The target was the T6SS immunity protein Tdi1 C-terminal domain-containing protein from Asticcacaulis.

Target sequence: MRDIIQKEWGWLGFEVDQVMAVNAFGNVLFRSLDGQYRRICPEDLLCEPIARDDANYRLVLQDADFQVDWKMERLVEMARDTIGDLHEGYSYCLKLWTPLGGEYAVDNIAQAPTDQVMASAGHVAFHIKDVPNGGQIQLKVVD

Starting nanobody, numbered sequentially along the chain: DVQLQASGGGSVQAGGSLRLSCVASQNINSFWYTGWYRQVPGSQRERVALISNAIINYAGSVEGRFTISRDNAKNSIYLQMNNLKPEDSAVYYCRAANVASYWGQGTQVTVSS

A model of the two together, with the target as the first chain:
């Protein structure tokens, strides 16, 4: 996981130190070498800072709303009920990413190897930052 | 500096409806999630509803009666409250969060039996 994040998402200008957590949708929490913590949401083609240091990260993890958003429990239950349990090493994912017009809907959910989910999203995120897909895709600026 | 302005509170009889609004001074798409909370004097603030790109979550006590929504063009977050009960009486606060957390000033909801 670390090497894939660095290879496919490192164009955002960070160096990966440690992977902290992975959820059922292949979202990853990781620490970069600058001491910041970041979340990758492959389904949204998005990588954002979530904490500036270790102390801030602990407070973020204690926030009940962060935990509700991180666990994505209702969406995971819908995915499991529709396409079954995850295979070992797999994550749920969207067939069409949200910046390309995909929706959080059961007919847009699949599963794939977690490493492929991470790598494919990073690759697409890099390429669409310079070339608008359909002329209406907007990447979130992480600052 | 992000500011949130909450409105739409008031007094209604049990079974009535209210719609709360919260207007952000910045684009609400820049937040990880937004939500509504409520607080009765002497108690801790509790989550009522939460909305993000991926999820909508309700407290069990309001599920089926309350609906959270947002309008990105108006930088606004809404809470439609139907079939109100006296136990829903509280100050309602909106919240928006990213690296930092921002709170509205609150709006009073009073439900009489």
């Amino acid at each position: 996981m670390r090497d894939i994040i660095q290879k496919e998402w490192g164009w955002l200008g960070f160096e990966v130190d440690q992977v902290m957590a992975v959820n059922a949708f292949g979202n990853v929490l990781f620490r970069s070498l600058d001491g910041q913590y970041r979340r990758i949401c492959p389904e949204d083609l998005l990588c954002e800072p979530i904490a500036r240091d270790d102390a801030n990260y602990r407070l973020v993890l204690q926030d009940a709303d962060f935990q509700v958003d991180w666990k994505m429990e209702r969406l995971v239950e819908m995915a499991r009920d529709t396409i079954g349990d995850l295979h070992e090493g797999y994550s749920y994912c969207l067939k069409l990413w949200t910046p390309l017009g995909g929706e959080y809907a059961v007919d847009n959910i699949a599963q794939a190897p977690t490493d492929q989910v991470m790598a494919s999203a990073g690759h697409v995120a890099f390429h669409i930052k310079d070339v608008p897909n359909g002329g209406q895709i907007q990447l979130k600026v992480v600052d | 500096d992000v500011q949130l302005q909450a409105s739409g509170g008031g007094s209604v009889q049990a079974g009535g409806s209210l719609r709360l609004s919260c207007v952000a001074s910045q684009n609400i798409n820049s937040f990880w999630y937004t939500g509504w909370y409520r607080q009765v004097p002497g108690s801790q603030r509790e989550r009522v509803a939460l909305i993000s790109n991926a999820i909508i979550n309700y407290a069990g006590s309001v599920e089926g009666r309350f609906t959270i929504s947002r309008d990105n063009a108006k930088n606004s977050i809404y809470l439609q409250m139907n079939n109100l009960k006296p136990e829903d009486s509280a100050v309602y606060y909106c919240r928006a969060a990213n690296v930092a957390s921002y709170w509205g000033q609150g709006t009073q909801v009073t439900v009489s039996s």

All structures and changes in binding described here were predicted, and none was measured.

## Step 1: Position 50

Leucine 50 in CDR2, which packed against target Asp65 and Val68, was mutated to arginine. This was predicted to impair binding severely. No reliable pose emerged, possibly because a long, charged side chain fitted poorly beside the valine.

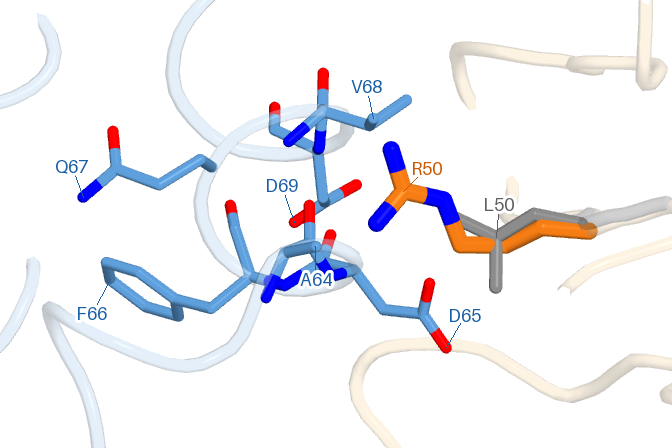
Leucine 50 (gray) to arginine (orange), overlaid on the template pose near target Asp65 and Val68 (blue). Here and below, any dashes link polar atoms that lie close in one sampled model; some don't hold up in repeat predictions, and the text doesn't count them.

## Step 2: Position 33

Tyrosine 33 in CDR1 was mutated to phenylalanine. The tyrosine lay against target Asp65, Phe66 and Asp69 and hydrogen-bonded to the Phe66 backbone. Predicted binding was greatly improved, and the variant became the template. Phenylalanine kept all three packing contacts without the hydrogen bond, suggesting that the hydroxyl had cost more to bury than it returned.

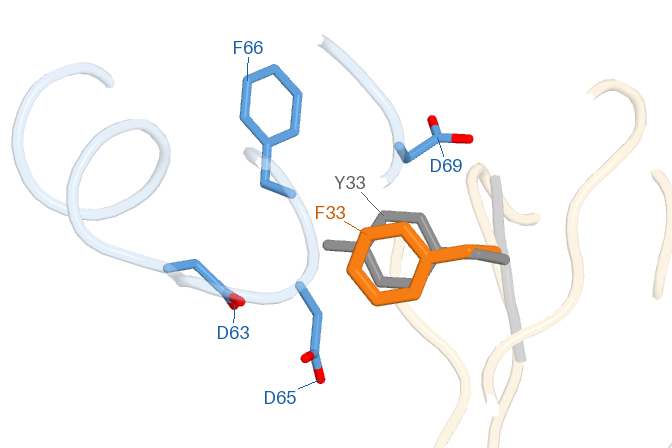
Tyrosine 33 to phenylalanine, with target Asp65, Phe66 and Asp69.

## Step 3: Position 100

Alanine 100 in CDR3, which had no persistent target contact, was mutated to aspartate. The mutation was computed to be favorable and was carried forward. Asp100 formed a salt bridge with target Arg52, and the neighboring nanobody Val99 gained contact with target Ile50. The charge pair probably helped hold the loop against the target.

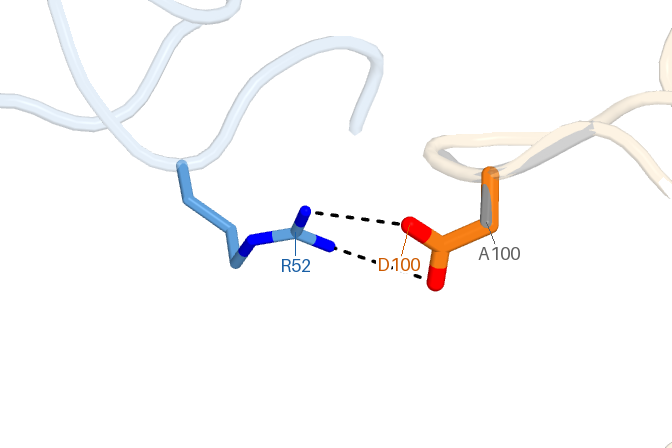
Alanine 100 to aspartate, with target Arg52.

## Step 4: Position 100

Aspartate 100, the partner of target Arg52, was mutated to arginine. The change was predicted to be strongly deleterious, so the aspartate stayed. Arg100 made no lasting contact, consistent with repulsion between like charges.

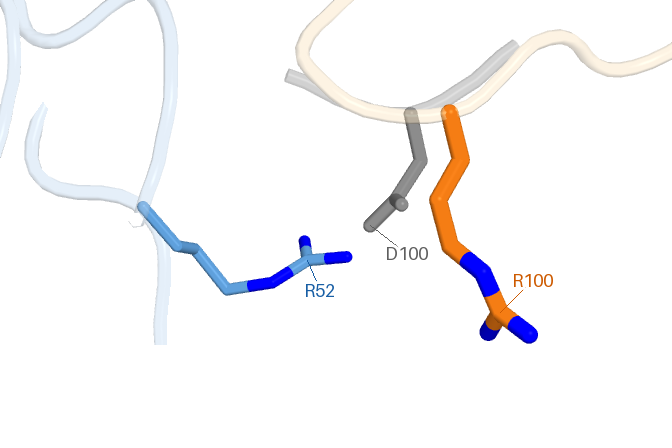
Aspartate 100 to arginine, with target Arg52.

## Step 5: Positions 32, 52 and 99

Three mutations were combined: tryptophan 32 to glutamate, serine 52 to aspartate and valine 99 to arginine. In CDR1, Trp32 touched target Glu48, Ile50, Val60 and Phe66 and hydrogen-bonded to the Pro49 backbone. In CDR2, Ser52 hydrogen-bonded to target Asp69, while Val99 in CDR3 rested on target Pro49, Ile50 and Arg52.

Predicted binding was sharply reduced, and the set was discarded. The complex could not be modelled with confidence. Each mutation may have placed a charge near a like charge on the target, but their effects could not be separated.

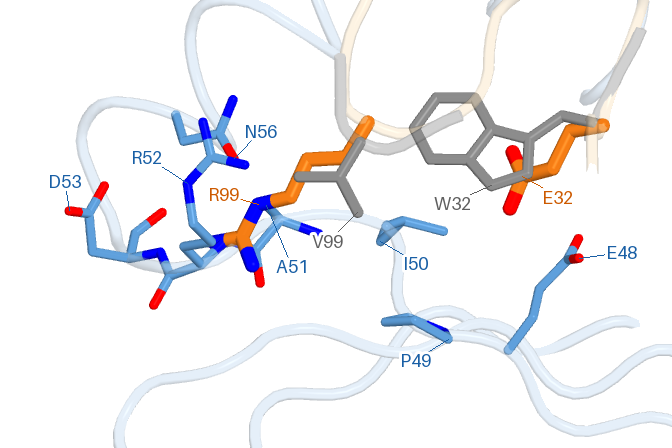
Tryptophan 32 to glutamate and valine 99 to arginine, overlaid on the template pose near target Glu48, Ile50 and Arg52.

## Step 6: Position 32

Tryptophan 32, which spanned target Glu48, Ile50, Val60 and Phe66, was mutated to tyrosine. This was computed to be unfavorable and was not kept. Tyrosine packed along target residues 48 to 50 and hydrogen-bonded to the backbones of both Pro49 and Ile50, but no longer reached Val60 or Phe66. The larger ring's hydrophobic coverage apparently outweighed an extra hydrogen bond.

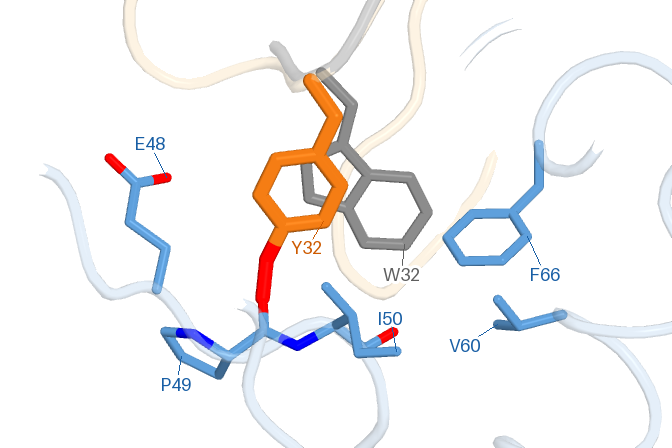
Tryptophan 32 to tyrosine, with target Pro49, Ile50, Val60 and Phe66.

## Step 7: Position 33

Phenylalanine 33, in contact with target Asp65, Phe66 and Asp69, was mutated to aspartate. The mutation was predicted to impair binding greatly and was dropped. No dependable pose was found, probably because aromatic packing had been replaced by a negative charge between two target aspartates.

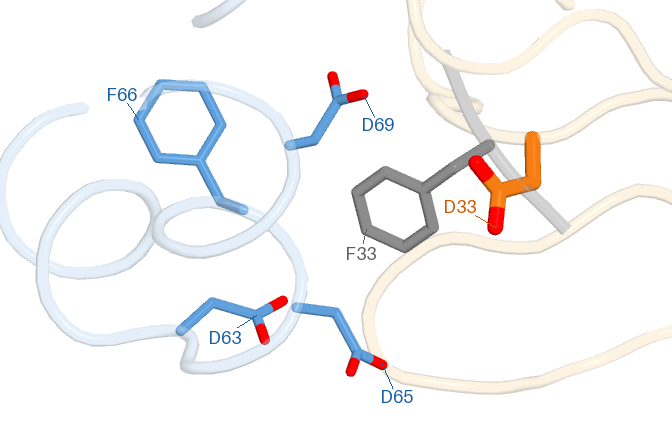
Phenylalanine 33 to aspartate, with target Asp65, Phe66 and Asp69.

## Step 8: Position 53

Asparagine 53 in CDR2, which only grazed target Asp44 and Tyr104, was mutated to lysine. The change was predicted to be neutral, and the template kept asparagine. Lysine brushed the same residues and target Leu46 without forming a salt bridge, so positive charge alone seemed insufficient.

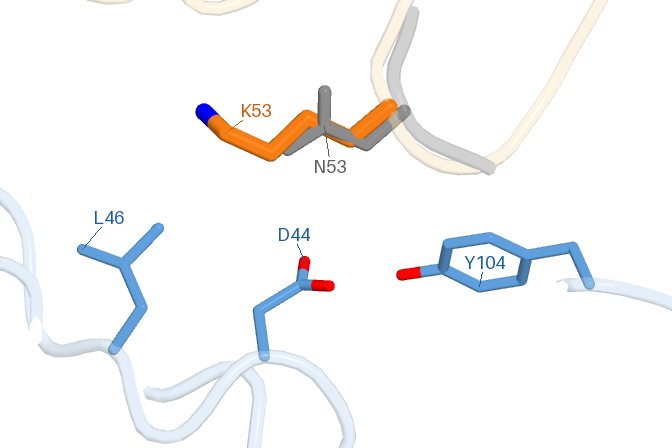
Asparagine 53 to lysine, with target Asp44, Leu46 and Tyr104.

## Step 9: Position 50

Leucine 50, still against target Asp65 and Val68, was again mutated to arginine, now in the template carrying Phe33 and Asp100. Predicted binding was much reduced, and leucine was retained. As before, the pose was uncertain, and the nearby acid evidently did not compensate for losing a compact hydrophobic side chain.

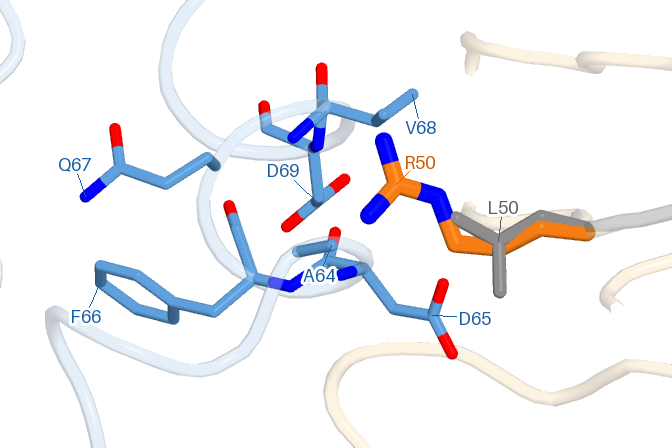
Leucine 50 to arginine, overlaid on the template pose near target Asp65 and Val68.

## Step 10: Position 52

Serine 52, hydrogen-bonded to target Asp69, was mutated to isoleucine. This was computed to be highly unfavorable and was not adopted. The model gave no trustworthy pose. Isoleucine could not supply the hydrogen bond, and its branched side chain may have crowded the aspartate.

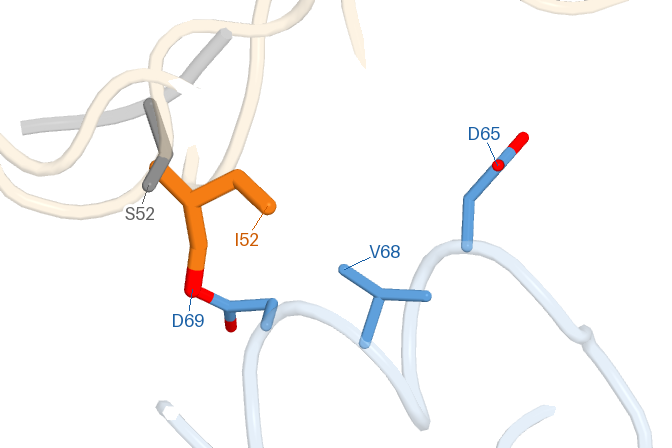
Serine 52 to isoleucine, with target Asp65, Val68 and Asp69.

## Step 11: Positions 29, 30 and 53

This step combined asparagine 29 to aspartate, serine 30 to aspartate and asparagine 53 to arginine. The two CDR1 residues had no stable target contact, and Asn53 lightly touched target Asp44 and Tyr104.

The combination was predicted to be beneficial and became the template. Arg53 packed against target Asp44 and formed a salt bridge with target Glu48, while neither new aspartate engaged the target. The bridge was a plausible source of the gain, although the step did not isolate it.

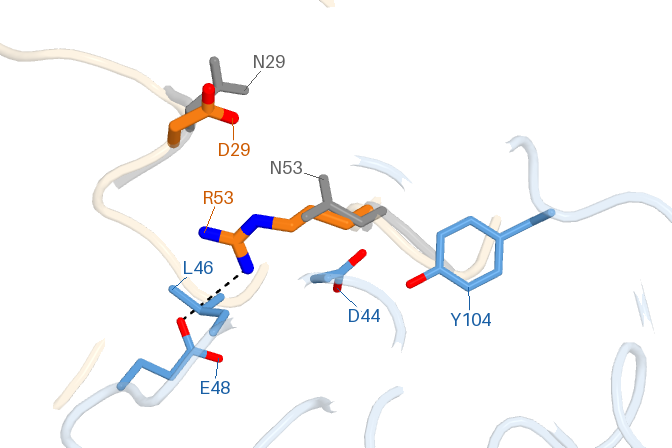
Asparagine 53 to arginine and asparagine 29 to aspartate, with target Asp44 and Glu48.

## Step 12: Positions 32, 50 and 99

The mutations were tryptophan 32 to phenylalanine, leucine 50 to lysine and valine 99 to glutamine. Trp32 covered target Glu48, Ile50, Val60 and Phe66, Leu50 met target Asp65 and Val68, and Val99 lay along target residues 49 to 52.

Together they were predicted to be strongly deleterious, and none was kept. The pose shifted, and nanobody Phe33 lost contact with target Asp69. Phe32 lacked the Pro49 hydrogen bond and missed target Val60 and Phe66. Lys50 kept its packing and added a hydrogen bond to the target Asp65 backbone. Gln99 lost target Pro49 and Arg52 but gained a backbone hydrogen bond with target Asn56. The new polar contacts apparently did not offset the lost packing, though no single mutation could be blamed.

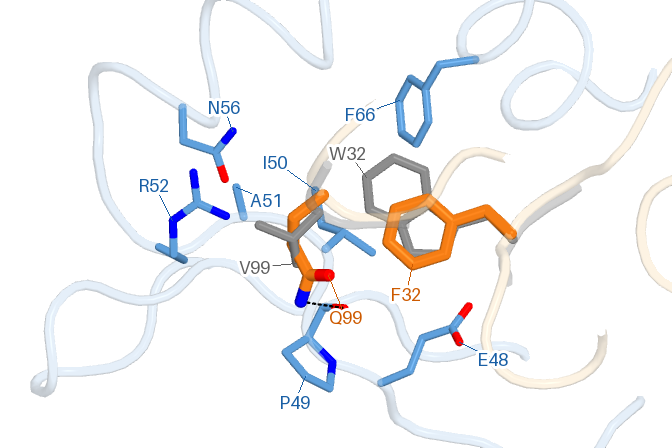
Valine 99 to glutamine and tryptophan 32 to phenylalanine, with target Pro49, Ile50, Asn56 and Phe66.

## Step 13: Position 53

Arginine 53, which lay against target Asp44 and paired with target Glu48, was mutated to leucine. Predicted binding was greatly reduced, so arginine stayed. Leucine only skimmed target Asp44 and Tyr104, and a nonpolar side chain probably suited this acidic patch poorly.

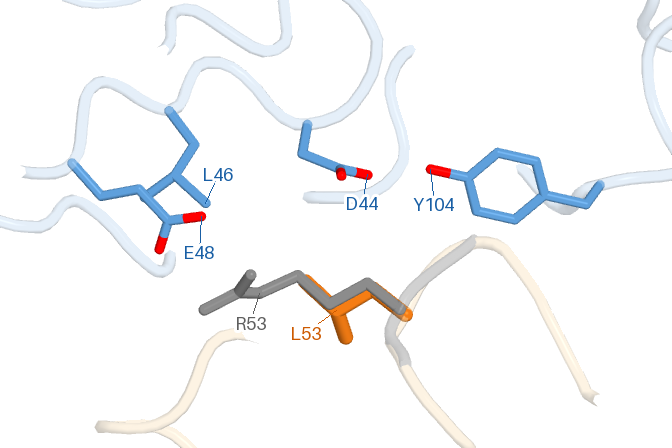
Arginine 53 to leucine, with target Asp44, Glu48 and Tyr104.

## Step 14: Position 53

Arginine 53, in contact with target Asp44 and Glu48, was next mutated to serine. This was predicted to impair binding, though less than leucine had, and the template was unchanged. Serine hydrogen-bonded to Asp44, which may have partly made up for the missing salt bridge.

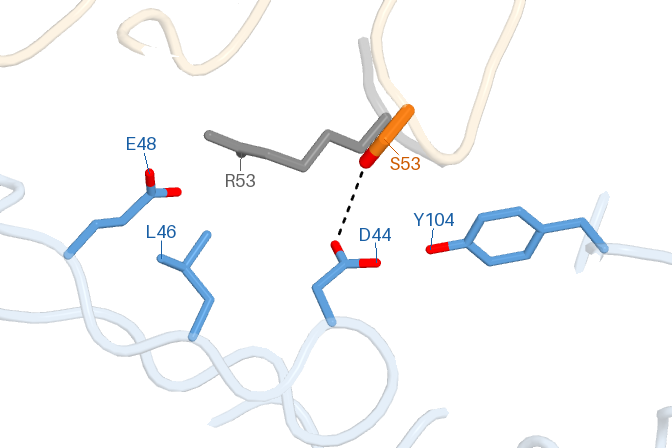
Arginine 53 to serine, with target Asp44 and Glu48.

## Step 15: Position 95

Arginine 95 in CDR3, which formed salt bridges with target Asp63 and Asp65, was mutated to tyrosine. The change was computed to be very unfavorable and was rejected. The pose became unreliable, probably because a neutral ring could not balance the two acids.

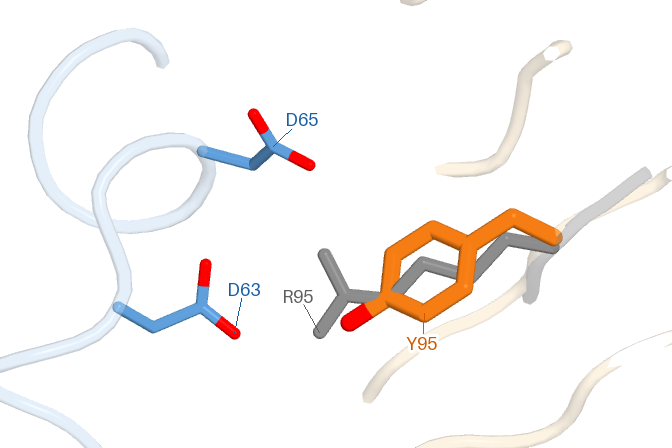
Arginine 95 to tyrosine, overlaid on the template pose near target Asp63 and Asp65.

## Step 16: Position 33

Phenylalanine 33, packed against target Asp65, Phe66 and Asp69, was mutated to tryptophan. A large reduction in binding was predicted, and phenylalanine remained. Tryptophan touched both aspartates but lost Phe66, suggesting that the bulkier ring could not seat properly.

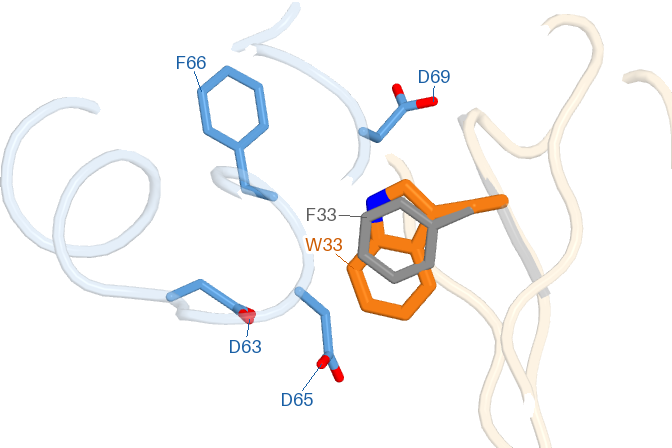
Phenylalanine 33 to tryptophan, with target Asp65, Phe66 and Asp69.

## Step 17: Position 53

Arginine 53, which engaged target Asp44 and Glu48, was mutated to glycine. The mutation was predicted to be severely deleterious and was not retained. No well-defined pose resulted. Glycine offered no side chain to either acid and may also have loosened CDR2.

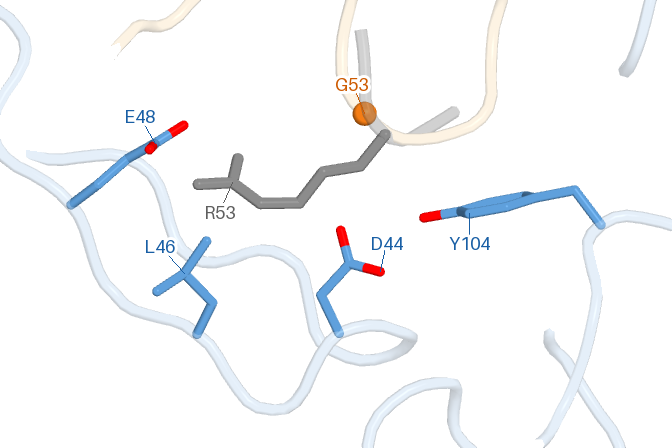
Arginine 53 to glycine, overlaid on the template pose near target Asp44 and Glu48.

## Final design

The best design was the template from step 11, carrying Asp29, Asp30, Phe33, Arg53 and Asp100. Its interface was modelled with confidence, and its predicted binding was greatly improved over the start.

Final sequence: DVQLQASGGGSVQAGGSLRLSCVASQNIDDFWFTGWYRQVPGSQRERVALISRAIINYAGSVEGRFTISRDNAKNSIYLQMNNLKPEDSAVYYCRAANVDSYWGQGTQVTVSS

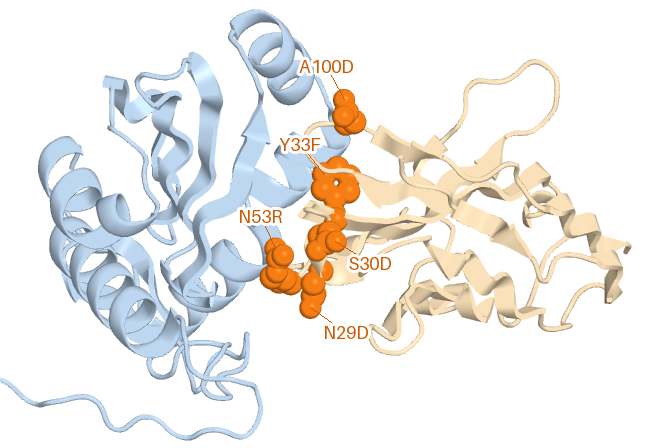
The final complex, with the target pale blue, the nanobody pale orange and the mutated side chains as orange spheres.

The predictions favored two aromatic anchors in CDR1: tryptophan at 32, reaching target Ile50, Val60 and Phe66, and phenylalanine at 33, against target Phe66. In CDR2 they favored hydrophobic leucine at 50, beside target Val68, and a small hydrogen-bonding serine at 52, facing target Asp69. Charges were preferred where they formed salt bridges: Arg53 with target Glu48, Arg95 with target Asp63 and Asp65, and Asp100 with target Arg52. Nanobody Val99 added packing along the target strand, and framework Tyr37, Arg47 and Glu63 contacted target Asp65 or Arg74, but none of these four was tested alone.

The predictions argued against resizing either aromatic anchor, putting arginine at 50 or bulk at 52, removing the arginines at 53 and 95, and facing any target charge with a like one. Extra hydrogen bonds did not improve predicted binding when they came at the expense of hydrophobic packing.